A cysteine flanked by glycine and histidine marks this site on Schizosaccharomyces pombe sulfiredoxin, an enzyme that repairs overoxidized peroxiredoxins. The design facing it is an 89-residue minibinder. All structures and binding effects here are computed predictions, plausible guesses rather than measurements.

Target: MTSIHTGSNNNIVELDMSELIRPIPPVLDMNKVNSMMETMTGKTPPASCGLTSEDLEAGELPPVDVLTFKKSGKPYYFAFGGCHRLRAHDEAGRKKVRCKLVNCSPNTLRLYLGASANKFLDSD

Starting binder: SLSKETLFKLAYAYYRAGRIDEALKYADLLAEMYIEKYKDNPKLVDGLKNPNSDVSIDDFPGPPTEDDILFMIFSQLYKVVRKLKKENQ

Structure prediction before any mutation:
Amino acid sequence: MTSIHTGSNNNIVELDMSELIRPIPPVLDMNKVNSMMETMTGKTPPASCGLTSEDLEAGELPPVDVLTFKKSGKPYYFAFGGCHRLRAHDEAGRKKVRCKLVNCSPNTLRLYLGASANKFLDSD
Amino acid sequence: SLSKETLFKLAYAYYRAGRIDEALKYADLLAEMYIEKYKDNPKLVDGLKNPNSDVSIDDFPGPPTEDDILFMIFSQLYKVVRKLKKENQ
């Protein structure tokens, strides 16, 4: 039997926000964004943004789930969620964001995005 | 009957075109399929239905399958389409 019990919390990395591809434009509630910014500065606990504070250090937000794969040795990073956290990072002047990486196939993205995915995948 | 992948593509294409009623028609069909699939996992169903809740990779009992990944992607599209529908009313 394989021991592919990787645990979901062992693939967290810090990425530059410029590395993230975001195909679904966000619809933002700025009250959530401001609440997350207050959490990032340590002024309020994370609970005000619908997140548990017991697993986080002061000033931390949960990592953003990021779909990743390699093509010709180059990694690609896609974020479909986390729009409020990403905006809060941008508004707070932060260039890096904690990401939880989820391996996926490039065929998954082509299936869902159609011809638009080819633009992202062929732009080596 | 249409596959989950086809329903997602239709919902996404109509959303991109600004045709929110059509997008929601196909998104609701896809949502019904995922609600049935995850009926024994209320956290995943809540992540789909509740705009204040997100689906996280940690909500799955094991490594996510490709269908679980489609669900994560779809859950974000569904929230956007439903919010836009309410704003058009």

Initially, the binder's helix 1 lies against target L111 and Y112, while helix 4 covers target V27, L67 and F80. In a binder loop, D54 and D58 form salt bridges with target R85 and K100, respectively. Each mutant is made from and compared with the reference, the best binder so far.

## Mutant 1

K9Y/Y12V, both in helix 1, gives a better predicted binder. Y9 only grazes target L111, losing the lysine's backbone hydrogen bond. V12 gives up target P23 and L113 to rest against Y112. Binder F8 now meets target L111, and binder R16 bonds to the target's Y112 backbone, so the helix may sit better overall. Both edits enter the reference.

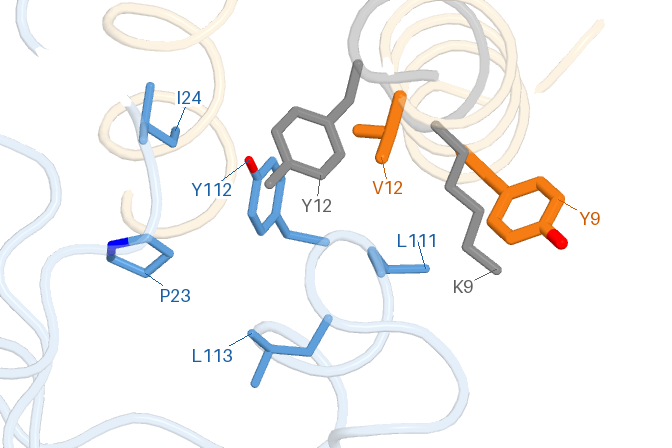
Y12V and K9Y, with old side chains gray, new ones orange, and target P23, I24, L111, Y112 and L113 blue. These views use one predicted model apiece and draw its polar contacts as dashes; a bond that most other predictions lack is treated as absent in the text.

## Mutant 2

V12Y/S53A ranks far lower. The restored tyrosine contacts target L113 instead of Y112, and loop residue A53 merely brushes target K32. Binder F8 and R16 lose the contacts they just gained, suggesting a less favorable seat for helix 1, though neither edit is tested alone.

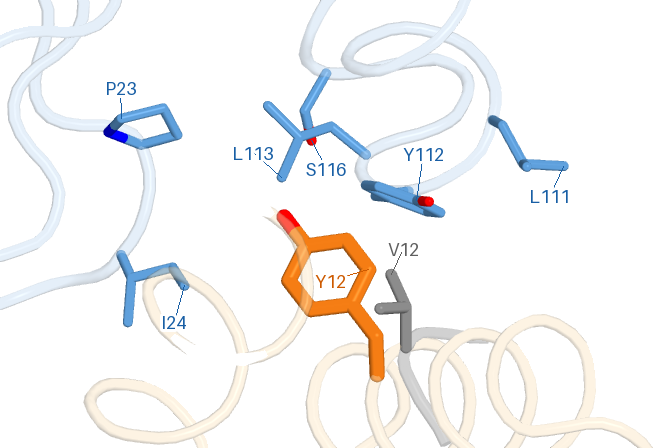
V12Y beside target L111, Y112, L113 and S116.

## Mutant 3

V12Y/E66P is a much poorer predicted binder. In the reference, V12 touches target Y112, and E66 in helix 4 hydrogen-bonds to target T108 and the S105 backbone. Proline cannot make those bonds, but without a reliable modelled complex the cause stays uncertain.

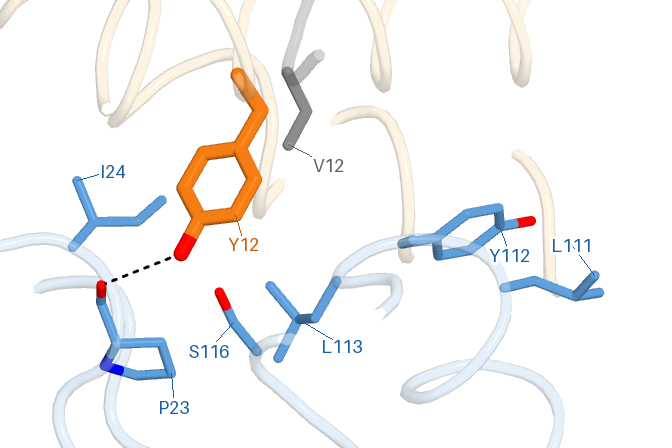
V12Y with target P23, I24, Y112 and L113.

## Mutant 4

E5V/I35L/I57V/L84K ranks about level, so the reference stays. V5 still touches target L111, and V57 preserves the loop's contacts with target D65, K100 and V102. Binder positions 35 and 84 have no lasting target contact before or after. The edits look tolerated, although binder D58 comes near the like-charged target D55.

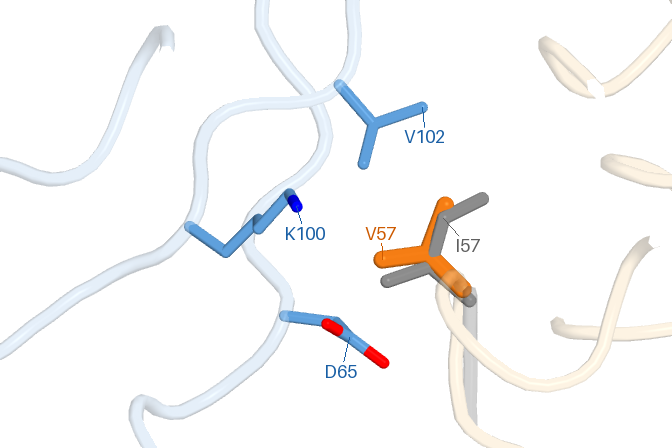
I57V beside target D65, K100 and V102.

## Mutant 5

V12Y/N52Y/E66P/L77H ranks higher and becomes the reference. Y52 keeps the loop's backbone hydrogen bond to target K32 and lays its ring against target V27, L28, D29 and H84. In helix 4, H77 meets target I24 and hydrogen-bonds to target Y112, both of which leucine scarcely reached. Y12 moves onto target L111, while P66 loses the glutamate's contacts.

Since V12Y/E66P alone ranks far lower, N52Y and L77H together account for the recovery, probably by filling underused surface.

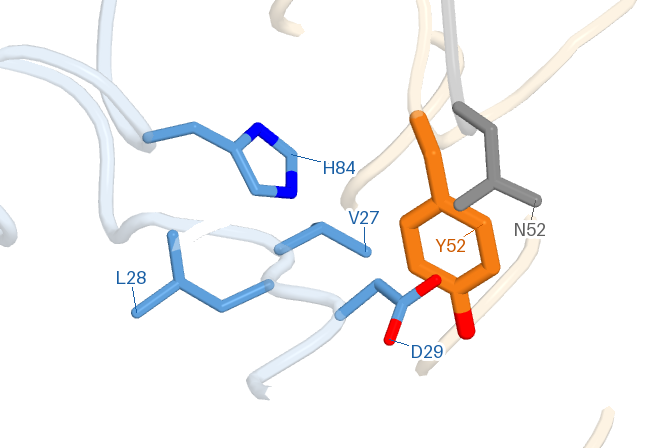
N52Y with target V27, L28, D29 and H84.

## Mutant 6

Y9R/R82K is a poorer predicted binder. R9 exchanges a hydrogen bond with target R110 for one to the L111 backbone and also touches target Y112. Binder position 82 stays out of contact. Binder F8 and Y12 both leave target L111, so the lost aromatic cover may outweigh the new contacts.

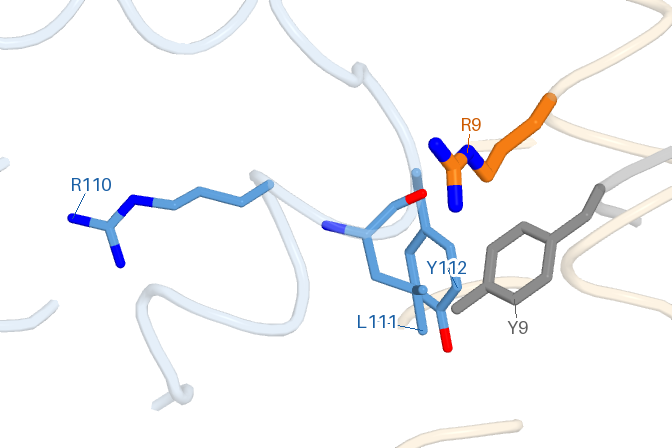
Y9R beside target R110, L111 and Y112.

## Mutant 7

With Y9R/Y52S/I57V/H77L, the design ranks lower. The binder shifts, and R9 again accompanies the departure of binder F8 and Y12 from target L111. S52 hydrogen-bonds to target D29 but lacks the ring's broad contact, and L77 cannot bond to target Y112. V57 retains its partners, making it the least likely cause.

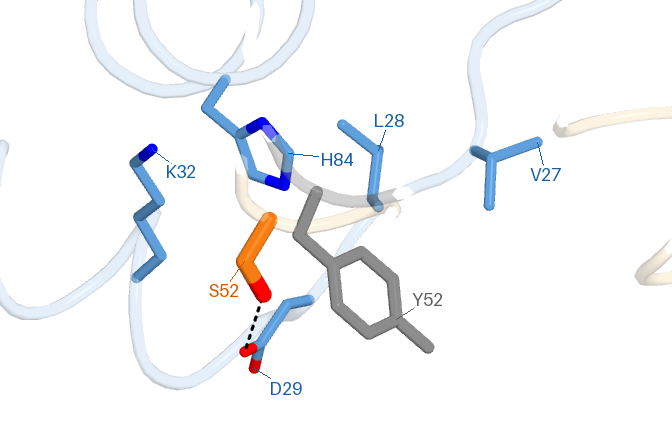
Y52S with target V27, L28, D29, K32 and H84.

## Mutant 8

Y52S/I57V ranks far lower. S52 holds target D29 and K32 but loses V27, L28 and H84. The binder moves, and V57 trades target V102 for F80. Because I57V is tolerated in mutant 4, the missing ring is the likelier problem. The contacts do not explain why this pair fares worse than mutant 7, which contains it.

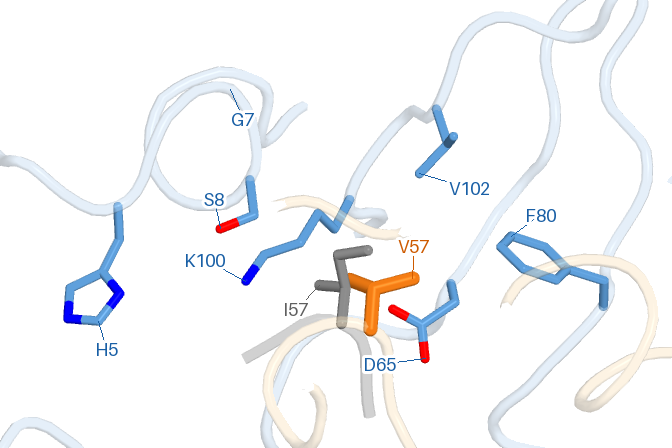
I57V with target D65, F80, K100 and V102.

## Mutant 9

Y9E/I69E yields a poorer predicted binder. E9 still touches target L111 but loses the bond to R110. In helix 4, E69 leaves target L67 and hydrogen-bonds to target T108. The binder repositions, and its D54 loses target G81 and G82. A carboxylate probably suits the greasy L67 surface badly, though either edit could contribute.

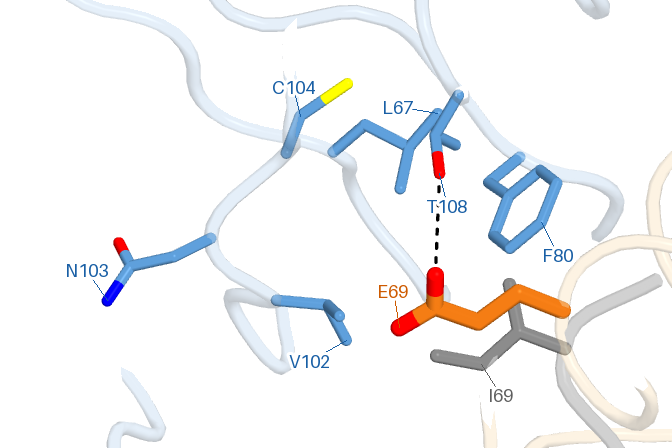
I69E beside target L67, F80, C104 and T108.

## Mutant 10

D54Q/H77M ranks far lower, and no dependable placement emerges. In the reference, binder D54 lies against target G81, bonds to the G82 backbone and pairs with R85. Glutamine lacks the charge for that salt bridge, while methionine gives up histidine's hydrogen bond to target Y112. Either loss could matter.

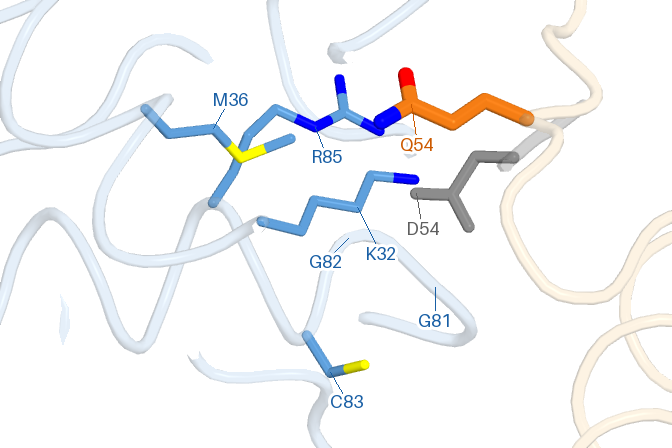
D54Q with target G81, G82, C83 and R85.

## Mutant 11

D40N/Y52S/D54E/H77L is a far poorer predicted binder. E54 keeps the salt bridge to target R85 and bonds to the backbone of target G82 and C83. However, S52 retains only its backbone bond to target K32, L77 hardly reaches target I24, and the binder shifts. Its position 40 remains out of contact. Keeping the charge evidently does not offset the other changes, and glutamate's own effect is unresolved.

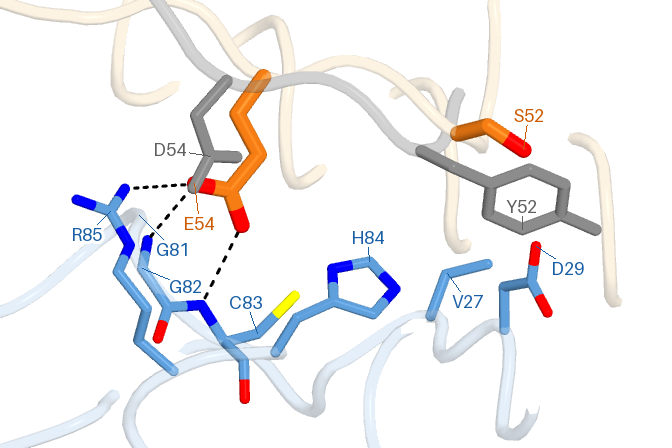
D54E and Y52S with target V27, D29, G82, C83, H84 and R85.

## Mutant 12

E5V/I57V ranks slightly higher, and both edits are carried forward. Binder position 5 has no stable contact either way, and V57 keeps isoleucine's partners. Binder D58 now rests against target K100, and binder V80 against target P25. Subtle settling may explain the small gain, which the edited residues' own contacts do not.

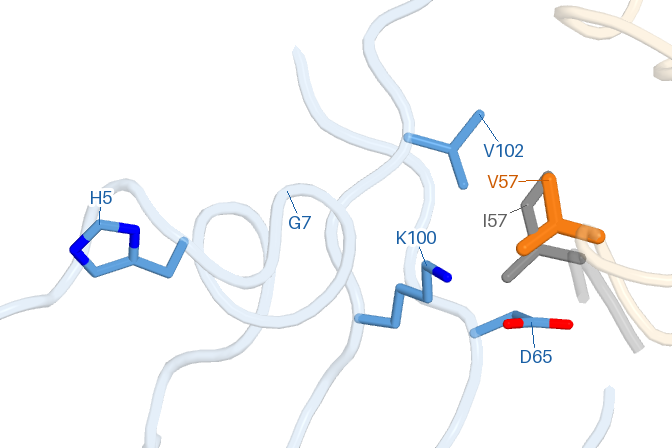
I57V with target H5, G7, D65, K100 and V102.

## Mutant 13

Y52S/H77L ranks far below the new reference. Serine again offers a hydrogen bond to target D29 in place of broad ring contact, and leucine loses the bond to target Y112 while only skimming I24. Binder F8 and Y12 also leave target L111. This supports the reading of mutant 5 that binder Y52 and H77, taken together, matter.

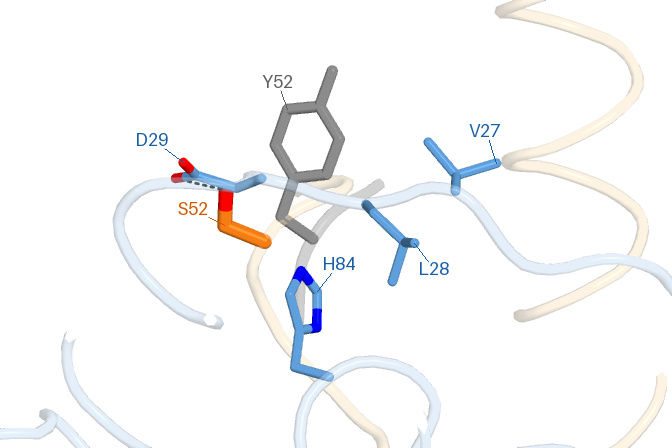
Y52S beside target V27, L28, D29 and H84.

## Mutant 14

Y52H/D54Q/Q76L/K83L makes a much poorer predicted binder, with no trustworthy arrangement to inspect. The loop edits shrink the ring facing target H84 and remove the charge facing R85. The helix 4 edits replace side chains that lay against target I24, F80, G81 and V27. D54Q also appears in mutant 10, which likewise cannot be placed, so it is suspect but unproven.

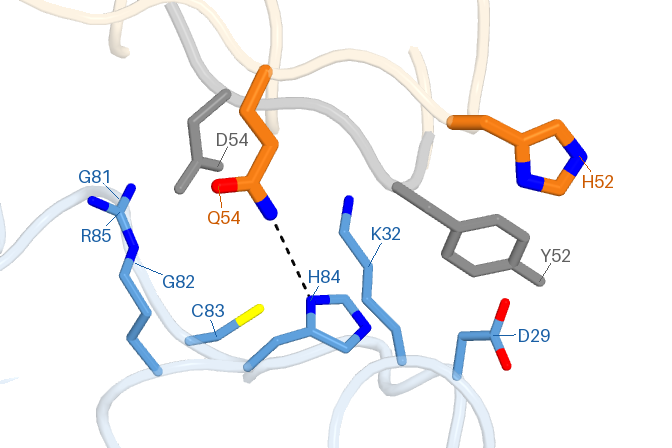
D54Q and Y52H with target D29, K32, G82, H84 and R85.

## Mutant 15

I35L/Y52A ranks far lower. A52 keeps the backbone bond to target K32 and touches D29, but cannot reach target V27, L28 or H84. Nearby, binder D54 loses its bond to target G82. Since I35L lies outside the interface in helix 2 and is tolerated in mutant 4, this strongly suggests that the tyrosine ring anchors the loop.

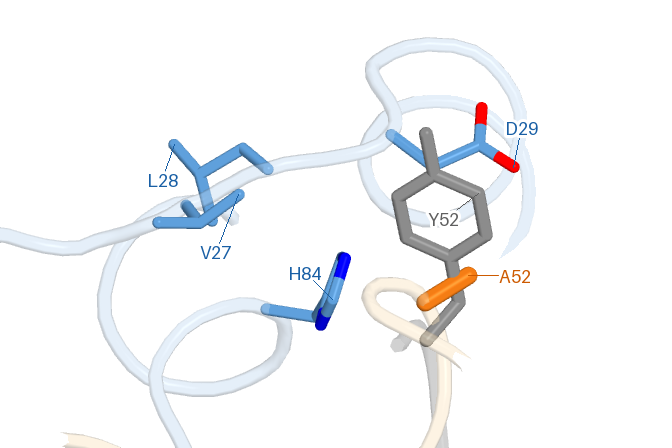
Y52A with target V27, L28, D29 and H84.

## Mutant 16

Y9W/Y12I/V57E/I73Y is a far poorer predicted binder and cannot be placed reliably. It reshapes the aromatic pair covering target L111, puts an acid beside target D65, and enlarges a side chain nestled among target L67, F80 and Y112. Repulsion and crowding are plausible, but no single edit can be blamed.

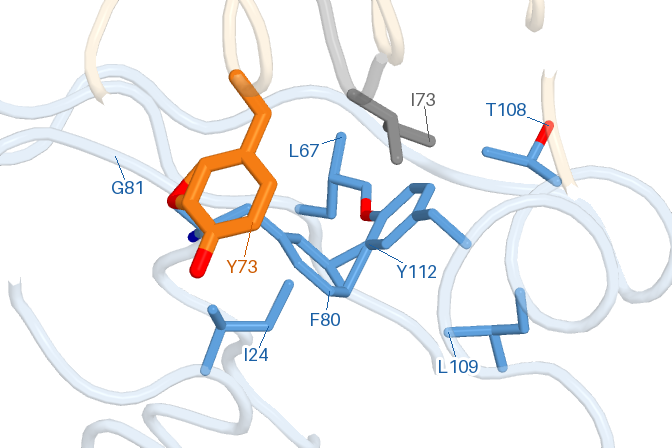
I73Y with target I24, L67, F80 and Y112.

## The resulting design

The best design is mutant 12, carrying E5V/K9Y/N52Y/I57V/E66P/L77H relative to the start, with position 12 back at tyrosine. It ranks far higher than the starting binder, and its interface is predicted with confidence.

Final binder: SLSKVTLFYLAYAYYRAGRIDEALKYADLLAEMYIEKYKDNPKLVDGLKNPYSDVSVDDFPGPPTPDDILFMIFSQHYKVVRKLKKENQ

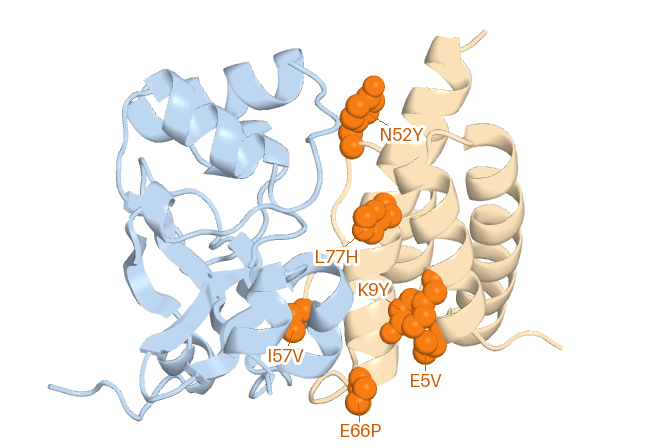
The final complex, with the target pale blue, the binder pale orange, and side chains that differ from the start as orange spheres.

## What the target favors

The predictions favor a binder loop with tyrosine at 52, spanning target V27, L28, D29 and H84, and aspartate at 54, engaging target G82 and R85. Further along, a branched hydrophobic residue at 57, valine or isoleucine, lies against target D65, K100 and V102, while binder D58 pairs with target K100.

On helix 1, they favor aromatic F8, Y9 and Y12 around target L111. On helix 4, hydrophobic I69 and I73 cover the target's L67 and F80 patch, Q76 meets target I24, F80 and G81, and H77 both touches target I24 and hydrogen-bonds to target Y112.

The clearest thing to avoid is a small side chain at binder position 52, even one that adds a hydrogen bond. More tentatively, because these edits come only in combinations, the predictions disfavor neutralizing binder D54, replacing H77 with a nonpolar residue, putting a charge at 9, 57 or 69, and adding bulk at 73.